Nanobody mutations at the surface of a bacterial thioesterase

A phenylalanine on a beta strand marks this site on a bacterial thioesterase, with other aromatic rings beside it and a mix of polar and nonpolar side chains on the nearby helices. The binder is a nanobody, a single antibody domain with three binding loops, CDR1 to CDR3. All structures and effects on binding here are computed, so they are plausible guesses from a prediction model rather than measurements.

Target sequence: MDYNDEKDIRLIRIYQQIISVPPSCIDFNGHANNTVYIHWMQEVAVAHSTANGWSPERYQQNQAGWFARRHCLDYLKPALVDQSLTIQTWVAGFQKTRSMRRYQICHQATPIFRAETEFVYFDFERQRPARPPRILVESFEVVADIDQELISILGG

Starting nanobody: QVQLQESGGGLVQPGGSLRLSCAASGFSLRFYSMSWVRQAPGEGREWVSGILAPFGATDYADSVKGRFTIARDNVKNTLYLLMDSLKSDDTAVYYCAKLPFGFSGFDIDLFDSWGQGTQVTVSS

Predicted starting complex, target first:
């Protein structure tokens, strides 16, 4: 690509990534520890935002950024050592100064974990929450019903 | 290039005071959650104090509350730890550490940049 123009970036609605569960992530119960799920969520959220043109560097140049206010995590099945997992993430909504990001982790197409994060957009220049700029909101297509999207993608 | 350089450690008697400094380059401190973490000989790392992005709220480990004060100077891009009423149990290497942008909390495993550390020794 000869240049980085925001109009040329193909926006990803549902970002996904393969992750593995190395032994270093296993707690004394033989399962992935709770901290590692937050790490995966944050990594994939940054990756999705970056792929859609909003890297941490771009946020900092705009003296603003999303900061997590609350995580809600649903552990459906344990993640085990050496499993190959797929994590998916998408934006579920924007409202005033807030956004909702959702996550799902699957093993062989079976959901094992679901989560959501409520983000607040912070303006460092004004030192307060603020509405995200329109260009930022337009960089993410809202996915309101992930189960319908997954059925559609899988042909089903 | 993100760099953190600590200074101000040394030998001090019990009840004494020290001020640690952490000069940051390659990023602006104001956008990141920052912490002081210490490691005594033969021990694991212990979180000491931090400043949270984006609001600048401060917090302290119970072992240092009322004795230590974290502060920052955004113009000098420097983080400080003011240590008063020092005890022998405070003897450790003290590190300045940075979280990635957008991260909050003080999980040591999530810090992405560390200084080289400065030794604090409290003995009579």
């Amino acid at each position: 690509m000869d240049y980085n123009d925001e109009k040329d970036i193909r926006l990803i609605r549902i970002y996904q990534q393969i992750i593995s569960v190395p032994p270093s992530c296993i707690d004394f119960n033989g399962h992935a520890n709770n901290t590692v799920y937050i790490h995966w969520m944050q990594e994939v959220a940054v990756a999705h935002s970056t792929a859609n043109g909003w890297s941490p560097e771009r946020y900092q140049q705009n003296q603003a950024g999303w900061f997590a206010r609350r995580h809600c995590l649903d552990y459906l099945k344990p993640a085990l050592v050496d499993q190959s997992l797929t994590i998916q993430t998408w934006v579920a909504g924007f409202q005033k100064t807030r956004s909702m990001r959702r996550y799902q982790i699957c093993h062989q197409a079976t959901p094992i974990f679901r989560a959501e994060t409520e983000f607040v957009y912070f303006d460092f220049e004004r030192q307060r929450p603020a509405r995200p700029p329109r260009i930022l909101v337009e960089s993410f297509e809202v996915v309101a019903d992930i189960d319908q999207e997954l059925i559609s993608i899988l042909g089903g | 290039q993100v760099q953190l350089q600590e200074s101000g450690g040394g030998l001090v008697q019990p009840g004494g005071s020290l001020r640690l400094s952490c000069a940051a380059s390659g990023f602006s401190l104001r956008f990141y959650s920052m912490s002081w973490v210490r490691q005594a000989p033969g021990e694991g790392r212990e979180w000491v104090s931090g400043i949270l992005a984006p609001f600048g709220a401060t917090d302290y480990a119970d072992s240092v509350k009322g004795r230590f004060t974290i502060a920052r100077d955004n113009v000098k891009n420097t983080l400080y730890l003011l240590m008063d009423s020092l005890k022998s149990d405070d003897t450790a290497v003290y590190y300045c550490a940075k979280l990635p942008f957008g991260f909050s909390g003080f999980d040591i495993d999530l810090f992405d940049s560390w200084g080289q550390g400065t030794q604090v020794t409290v003995s009579s």

Numbering is sequential along each chain and follows no antibody scheme. At the start, the binder's Ala53 and Pro54 rest on that phenylalanine, target Phe67, while CDR1 meets target Gln60, Gln63 and Phe124, and CDR3 reaches along the helices. Each variant is made from, and compared with, the working design, meaning the best one so far.

1. What does Phe31Glu/Tyr32Gln/Phe103Tyr do to the starting design? The variant is predicted to bind much more weakly and is dropped. In CDR1, Phe31 lies against target Gln63 and Phe124, and Tyr32 hydrogen bonds to target Gln60; in CDR3, Phe103 rests on target Gln42. The variant has no reliable placement on the target. Trading the CDR1 rings for flexible polar side chains may cost packing, but the mutations cannot be judged separately.

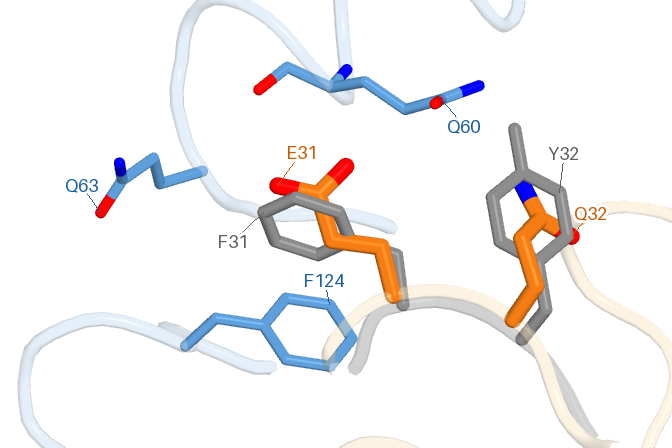
Phe31Glu/Tyr32Gln is overlaid on the earlier pose, with old side chains in gray, new ones in orange, and target Gln60, Gln63 and Phe124 in blue. Dashes in these pictures mark polar contacts in a single prediction; the discussion ignores those that don't recur across predictions.

2. How does Ser104Thr fare on its own? It comes out behind in the prediction, so the starting design stays. Ser104 in CDR3 has no lasting contact with the target, and threonine keeps its hydroxyl while adding a methyl group. The modelled complex becomes uncertain, and the contacts do not explain why.

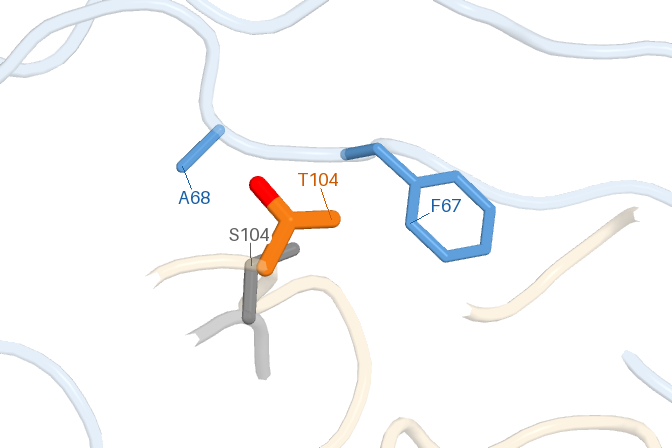
Ser104Thr is shown with target Phe67 and Ala68.

3. What follows from Phe55His/Gly102Glu/Phe103Tyr? The set is predicted to destabilize the complex greatly and is not kept. Beforehand, the binder's Phe55 touches target Phe122, its Phe103 meets Gln42, and its Gly102 grazes the strand from Trp66 to Ala68. No dependable new contacts emerge. A charged side chain may be hard to fit where glycine lies so near the strand, although the other mutations could contribute.

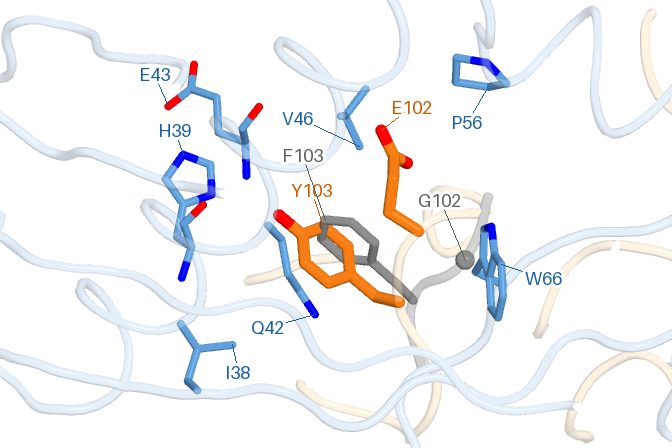
Gly102Glu/Phe103Tyr is laid onto the earlier pose near target Ile38, Gln42, Val46 and Trp66.

4. And Pro54Ala/Gly102Phe/Leu110Ala? This variant falls far behind in the prediction and is set aside. It trims the binder's Pro54, which nestles among target Phe67, Phe122 and Phe124, and its Leu110, which leans on target His39, while putting a large ring in place of Gly102. Lost packing and crowding are both plausible, but the pose is too uncertain to tell.

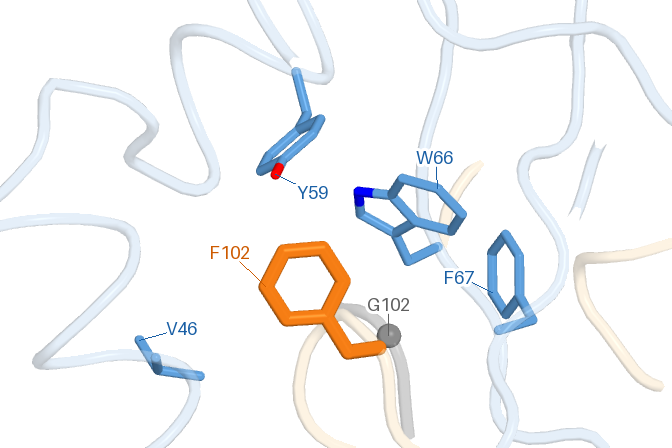
Gly102Phe appears with target Val46, Tyr59, Trp66 and Phe67.

5. What happens with Pro54Val alone? The nanobody is predicted to bind far more weakly, so proline stays. Its fit against target Phe67, Phe122 and Phe124 gives way to an unsettled pose. Valine is also nonpolar and similar in size, which suggests that proline's ring shape, or its restraint of the CDR2 backbone, matters beyond hydrophobicity.

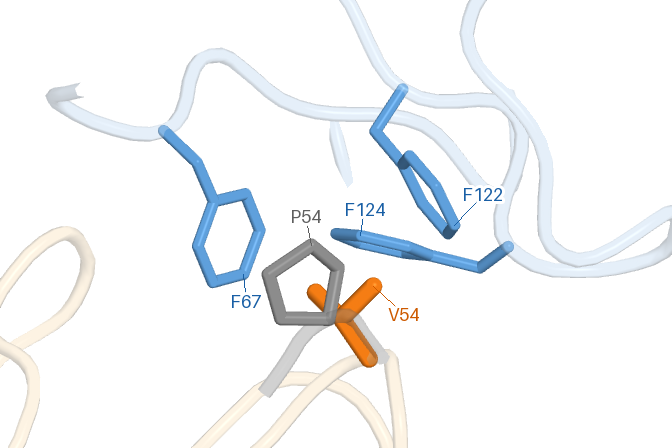
Pro54Val is drawn beside target Phe67, Phe122 and Phe124.

6. What is the effect of Phe101Arg? It is predicted to destabilize the complex severely and is discarded. The CDR3 ring sits against target Pro56, Tyr59, Gln60 and Gly65, whereas the arginine variant finds no convincing position. A flexible, charged side chain probably suits this spot poorly, since burying a charge without a partner is costly.

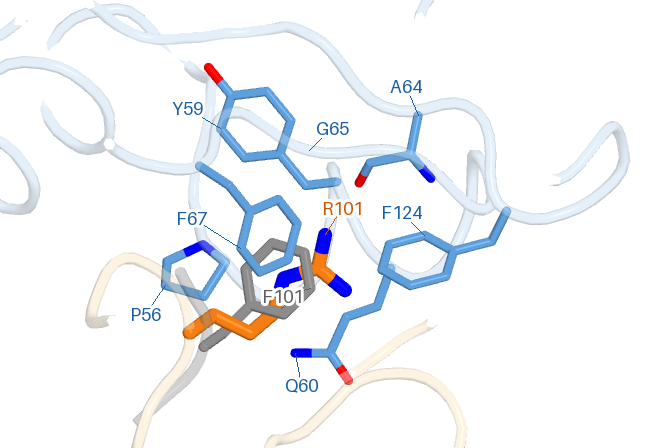
Phe101Arg is superimposed on the earlier pose among target Pro56, Tyr59, Gln60 and Gly65.

7. How does Tyr32Asp/Phe101Tyr/Phe103His compare? It comes out far behind in the prediction, leaving the working design unchanged. The binder gives up the tyrosine that bonds to target Gln60, and its rings facing target Tyr59 and Gln42 become more polar. The new contacts cannot be trusted. Aspartate may be too short, or the polar rings awkward to bury, but no single cause is isolated.

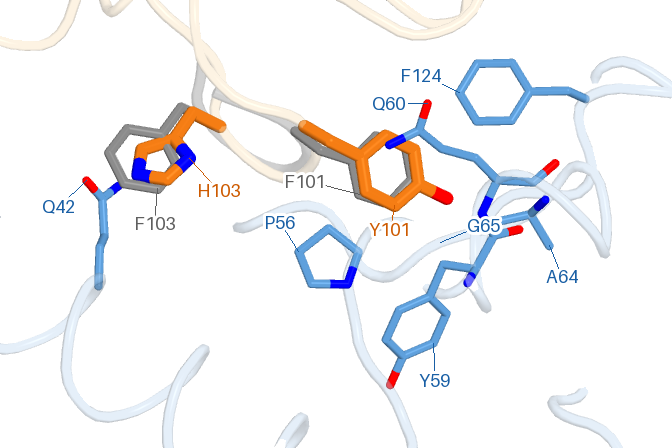
Phe101Tyr/Phe103His is overlaid on the earlier pose with target Gln42, Pro56, Tyr59 and Gln60.

8. What about Arg30Val/Phe31Thr/Pro54Tyr? Much weaker binding is predicted, and the variant is dropped. The binder's Arg30 only brushes target Gln63 and Phe124, while its Phe31 presses against both and its Pro54 meets the target's phenylalanines. The variant has no well-defined pose. Threonine may cover too little surface, and tyrosine may be too bulky a replacement for proline.

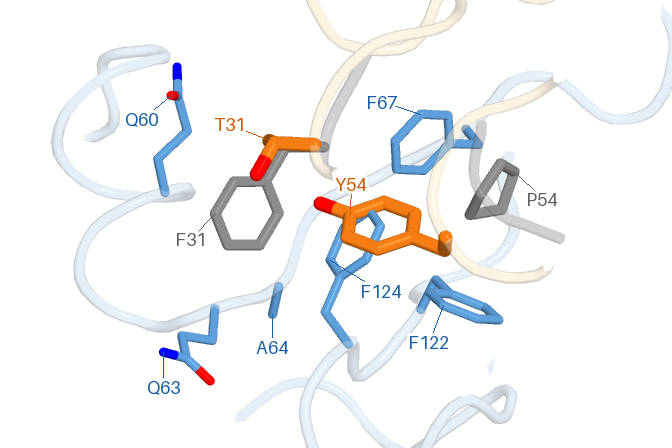
Phe31Thr/Pro54Tyr is placed on the earlier pose beside target Gln63, Phe67, Phe122 and Phe124.

9. Where does Pro100Glu/Phe103Leu/Asp109Gly lead? The variant is predicted to bind much more tightly and becomes the working design. Unlike the proline, which has no steady contact, Glu100 hydrogen bonds to target His39 and lies against Gln42. Leu103 keeps the contact with target Gln42 and adds Ile38. Gly109 now skims target Thr35, and the binder's unchanged Leu110 gains packing there. Leucine may fit the helix better than a flat ring, and glycine may let the loop settle closer, but the gain belongs to the set.

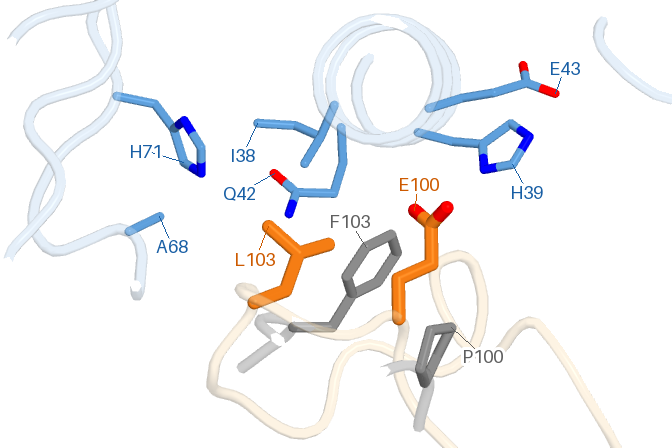
Pro100Glu/Phe103Leu is shown with target Ile38, His39 and Gln42.

10. What does Leu103Val do to this new working design? It falls far behind in the prediction, so leucine is retained. Valine still meets target Gln42 but no longer reaches Ile38, and the binder's Leu110 loses its packing against target Thr35. Leucine's extra length seems to help seat this part of CDR3 on the helix.

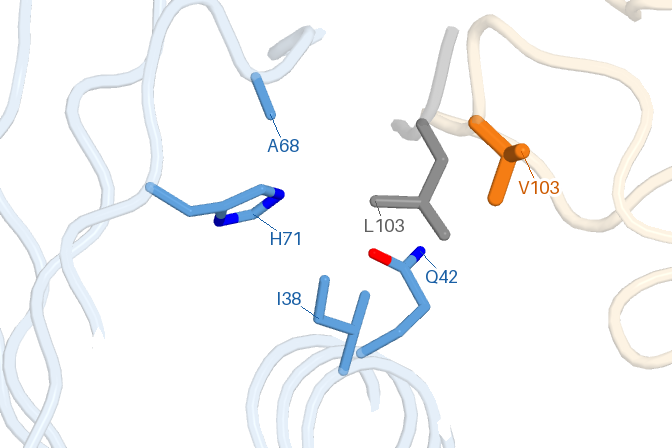
Leu103Val appears with target Ile38, Gln42, Ala68 and His71.

11. How does Pro54Ile/Glu100Pro/Phe101Trp turn out? It is predicted to destabilize the complex greatly and is not adopted. In the working design, Pro54 meets the target's phenylalanines and Glu100 bonds to target His39. Phe101 fits against target Pro56, Tyr59, Gln60, Gly65 and Phe67, with its backbone bonded to Gln42. The variant cannot be placed reliably. Tryptophan may be too large, and the Pro54Val result makes isoleucine, which branches similarly, another suspect.

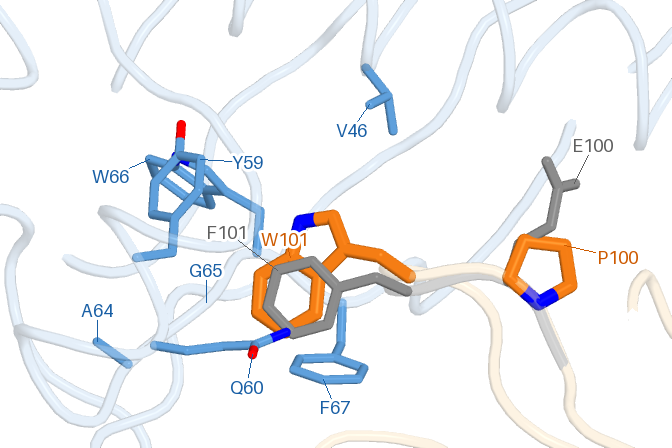
Glu100Pro/Phe101Trp is laid onto the earlier pose near target Tyr59, Gln60, Trp66 and Phe67.

12. What comes of Phe55Gly? It comes out ahead in the prediction and is carried forward. By now this CDR2 ring only grazes target Phe122 and Gln127, as does the glycine that replaces it, and the binder's Ala53 loses its packing on target Phe67. These contacts do not explain the gain. Glycine may simply ease the turn after Pro54.

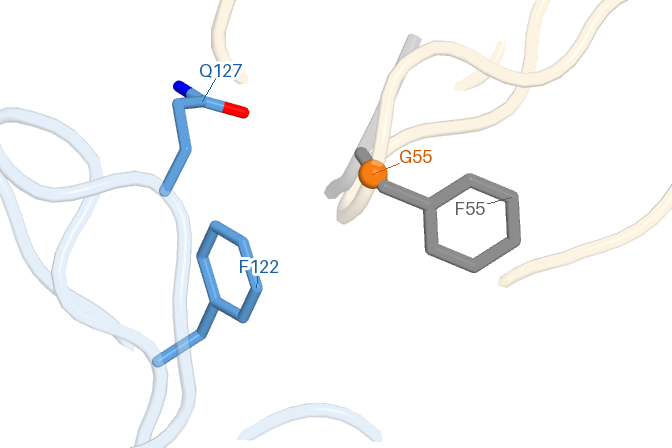
Phe55Gly is drawn with target Phe122 and Gln127.

13. How does the complex respond to Asp107Ser? Predicted binding is about level, and the working design stays as it is. Asp107 in CDR3 lightly touches target Thr35, while serine has no persistent contact. The negative charge here appears to matter little.

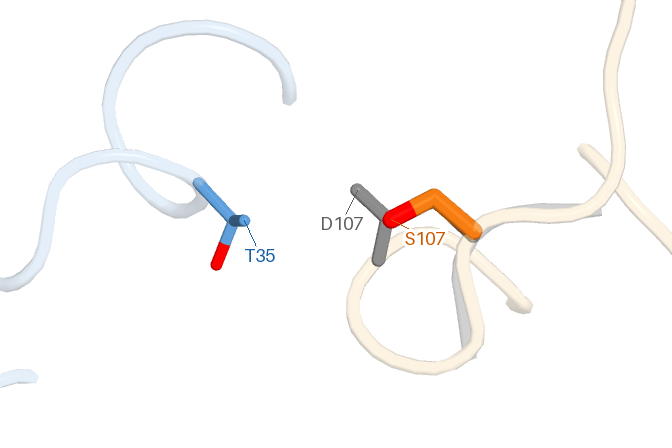
Asp107Ser is shown beside target Thr35.

14. What results from Gly102Ser/Leu103Asn/Leu110Pro? The variant is predicted to bind far more weakly and is discarded. In the working design, Gly102 forms a backbone-to-backbone hydrogen bond with target Ala68, and the two leucines cover target Thr35, Ile38 and Gln42 between them. No credible pose remains afterward. Serine could crowd the strand, asparagine is a polar partner for target Ile38, and proline could distort the loop, though their shares are unknown.

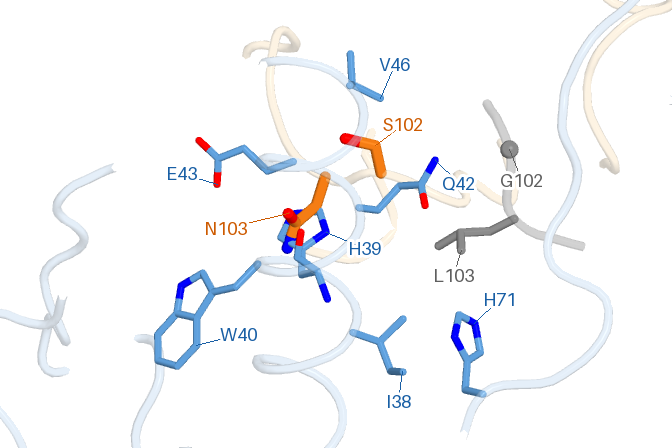
Gly102Ser/Leu103Asn is superimposed on the earlier pose with target Ile38, His39, Gln42 and Val46.

15. And Gly105Asp? It is predicted to destabilize the complex sharply, so glycine stays. This CDR3 residue has no steady target contact, yet the variant's placement becomes uncertain. The contacts offer no explanation, but the loop may need a backbone shape that glycine adopts more easily than aspartate.

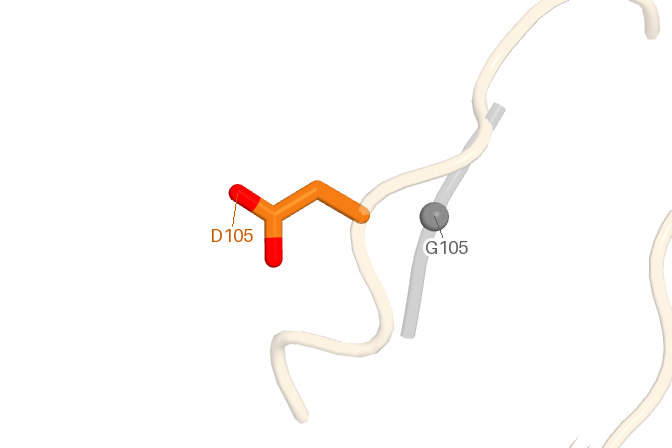
Gly105Asp is overlaid on the earlier pose, with no target residue near enough to draw.

16. What does Glu100Pro/Ser104Thr/Asp107Ser bring? The variant is predicted to bind more tightly and becomes the working design. Pro100 gives up glutamate's hydrogen bond to target His39 but still rests on Gln42, and Ser107 grazes target Thr35 as aspartate does. Thr104, replacing a serine with no steady contact, packs against target Phe67 and hydrogen bonds to the backbone of Ala68. In CDR2, Ala53 gains contact with target Phe67 and Phe124 as Pro54 leaves Phe124. Threonine's methyl and hydroxyl groups plausibly suit a ring next to exposed backbone. However, Ser104Thr alone comes out behind in the starting design, so any benefit seems to depend on the other changes.

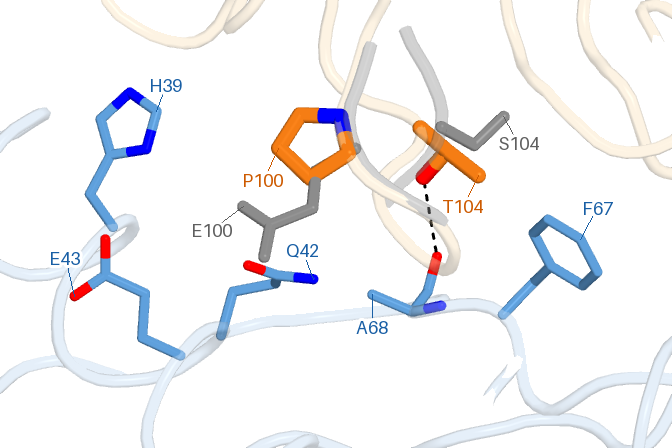
Glu100Pro/Ser104Thr appears with target His39, Gln42, Phe67 and Ala68.

This last variant is the best overall and is predicted to bind much more tightly than the start. It carries Phe55Gly/Phe103Leu/Ser104Thr/Asp107Ser/Asp109Gly, with the original Pro100 restored.

Final nanobody: QVQLQESGGGLVQPGGSLRLSCAASGFSLRFYSMSWVRQAPGEGREWVSGILAPGGATDYADSVKGRFTIARDNVKNTLYLLMDSLKSDDTAVYYCAKLPFGLTGFSIGLFDSWGQGTQVTVSS

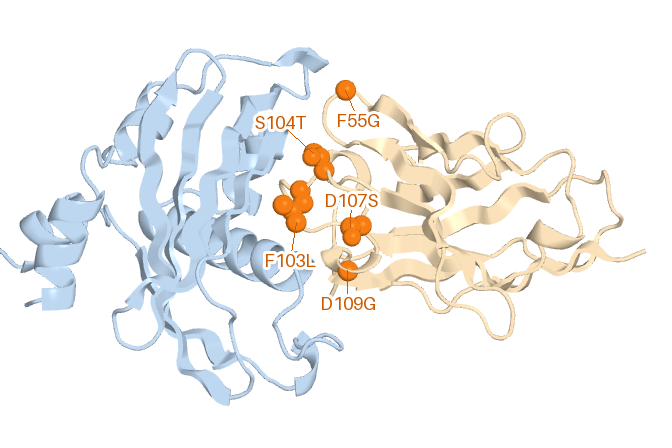
The whole final complex shows the target in pale blue and the binder in pale orange, with side chains that differ from the start as orange spheres.

What, then, does this target want from a binder? The predictions favor a CDR3 that combines well-fitted nonpolar side chains with backbone hydrogen bonds. That means phenylalanine at 101 against target Pro56, Tyr59, Gln60 and Phe67, and leucines at 103 and 110 around target Ile38. In the final setting, proline at 100 meets target Gln42, and threonine at 104 spans target Phe67 and Ala68. The binder's backbone bonds from Phe101 to target Gln42, from Gly102 to target Ala68, and from Gly109 and Leu110 to target His39.

In CDR2, the predictions favor proline at 54 against the target's phenylalanines, with Ala53 packing alongside and glycine at 55. CDR1 keeps the ring of Phe31 against target Phe124, with hydrogen bonds from Arg30 to target Gln63 and from Tyr32 to target Gln60, although these positions are only tested in combination. The clearest things to avoid in the binder are valine at 54 or 103, arginine at 101 and aspartate at 105. Mixed variants also argue, less directly, against adding a side chain at 102, making 103 polar or removing the CDR1 rings.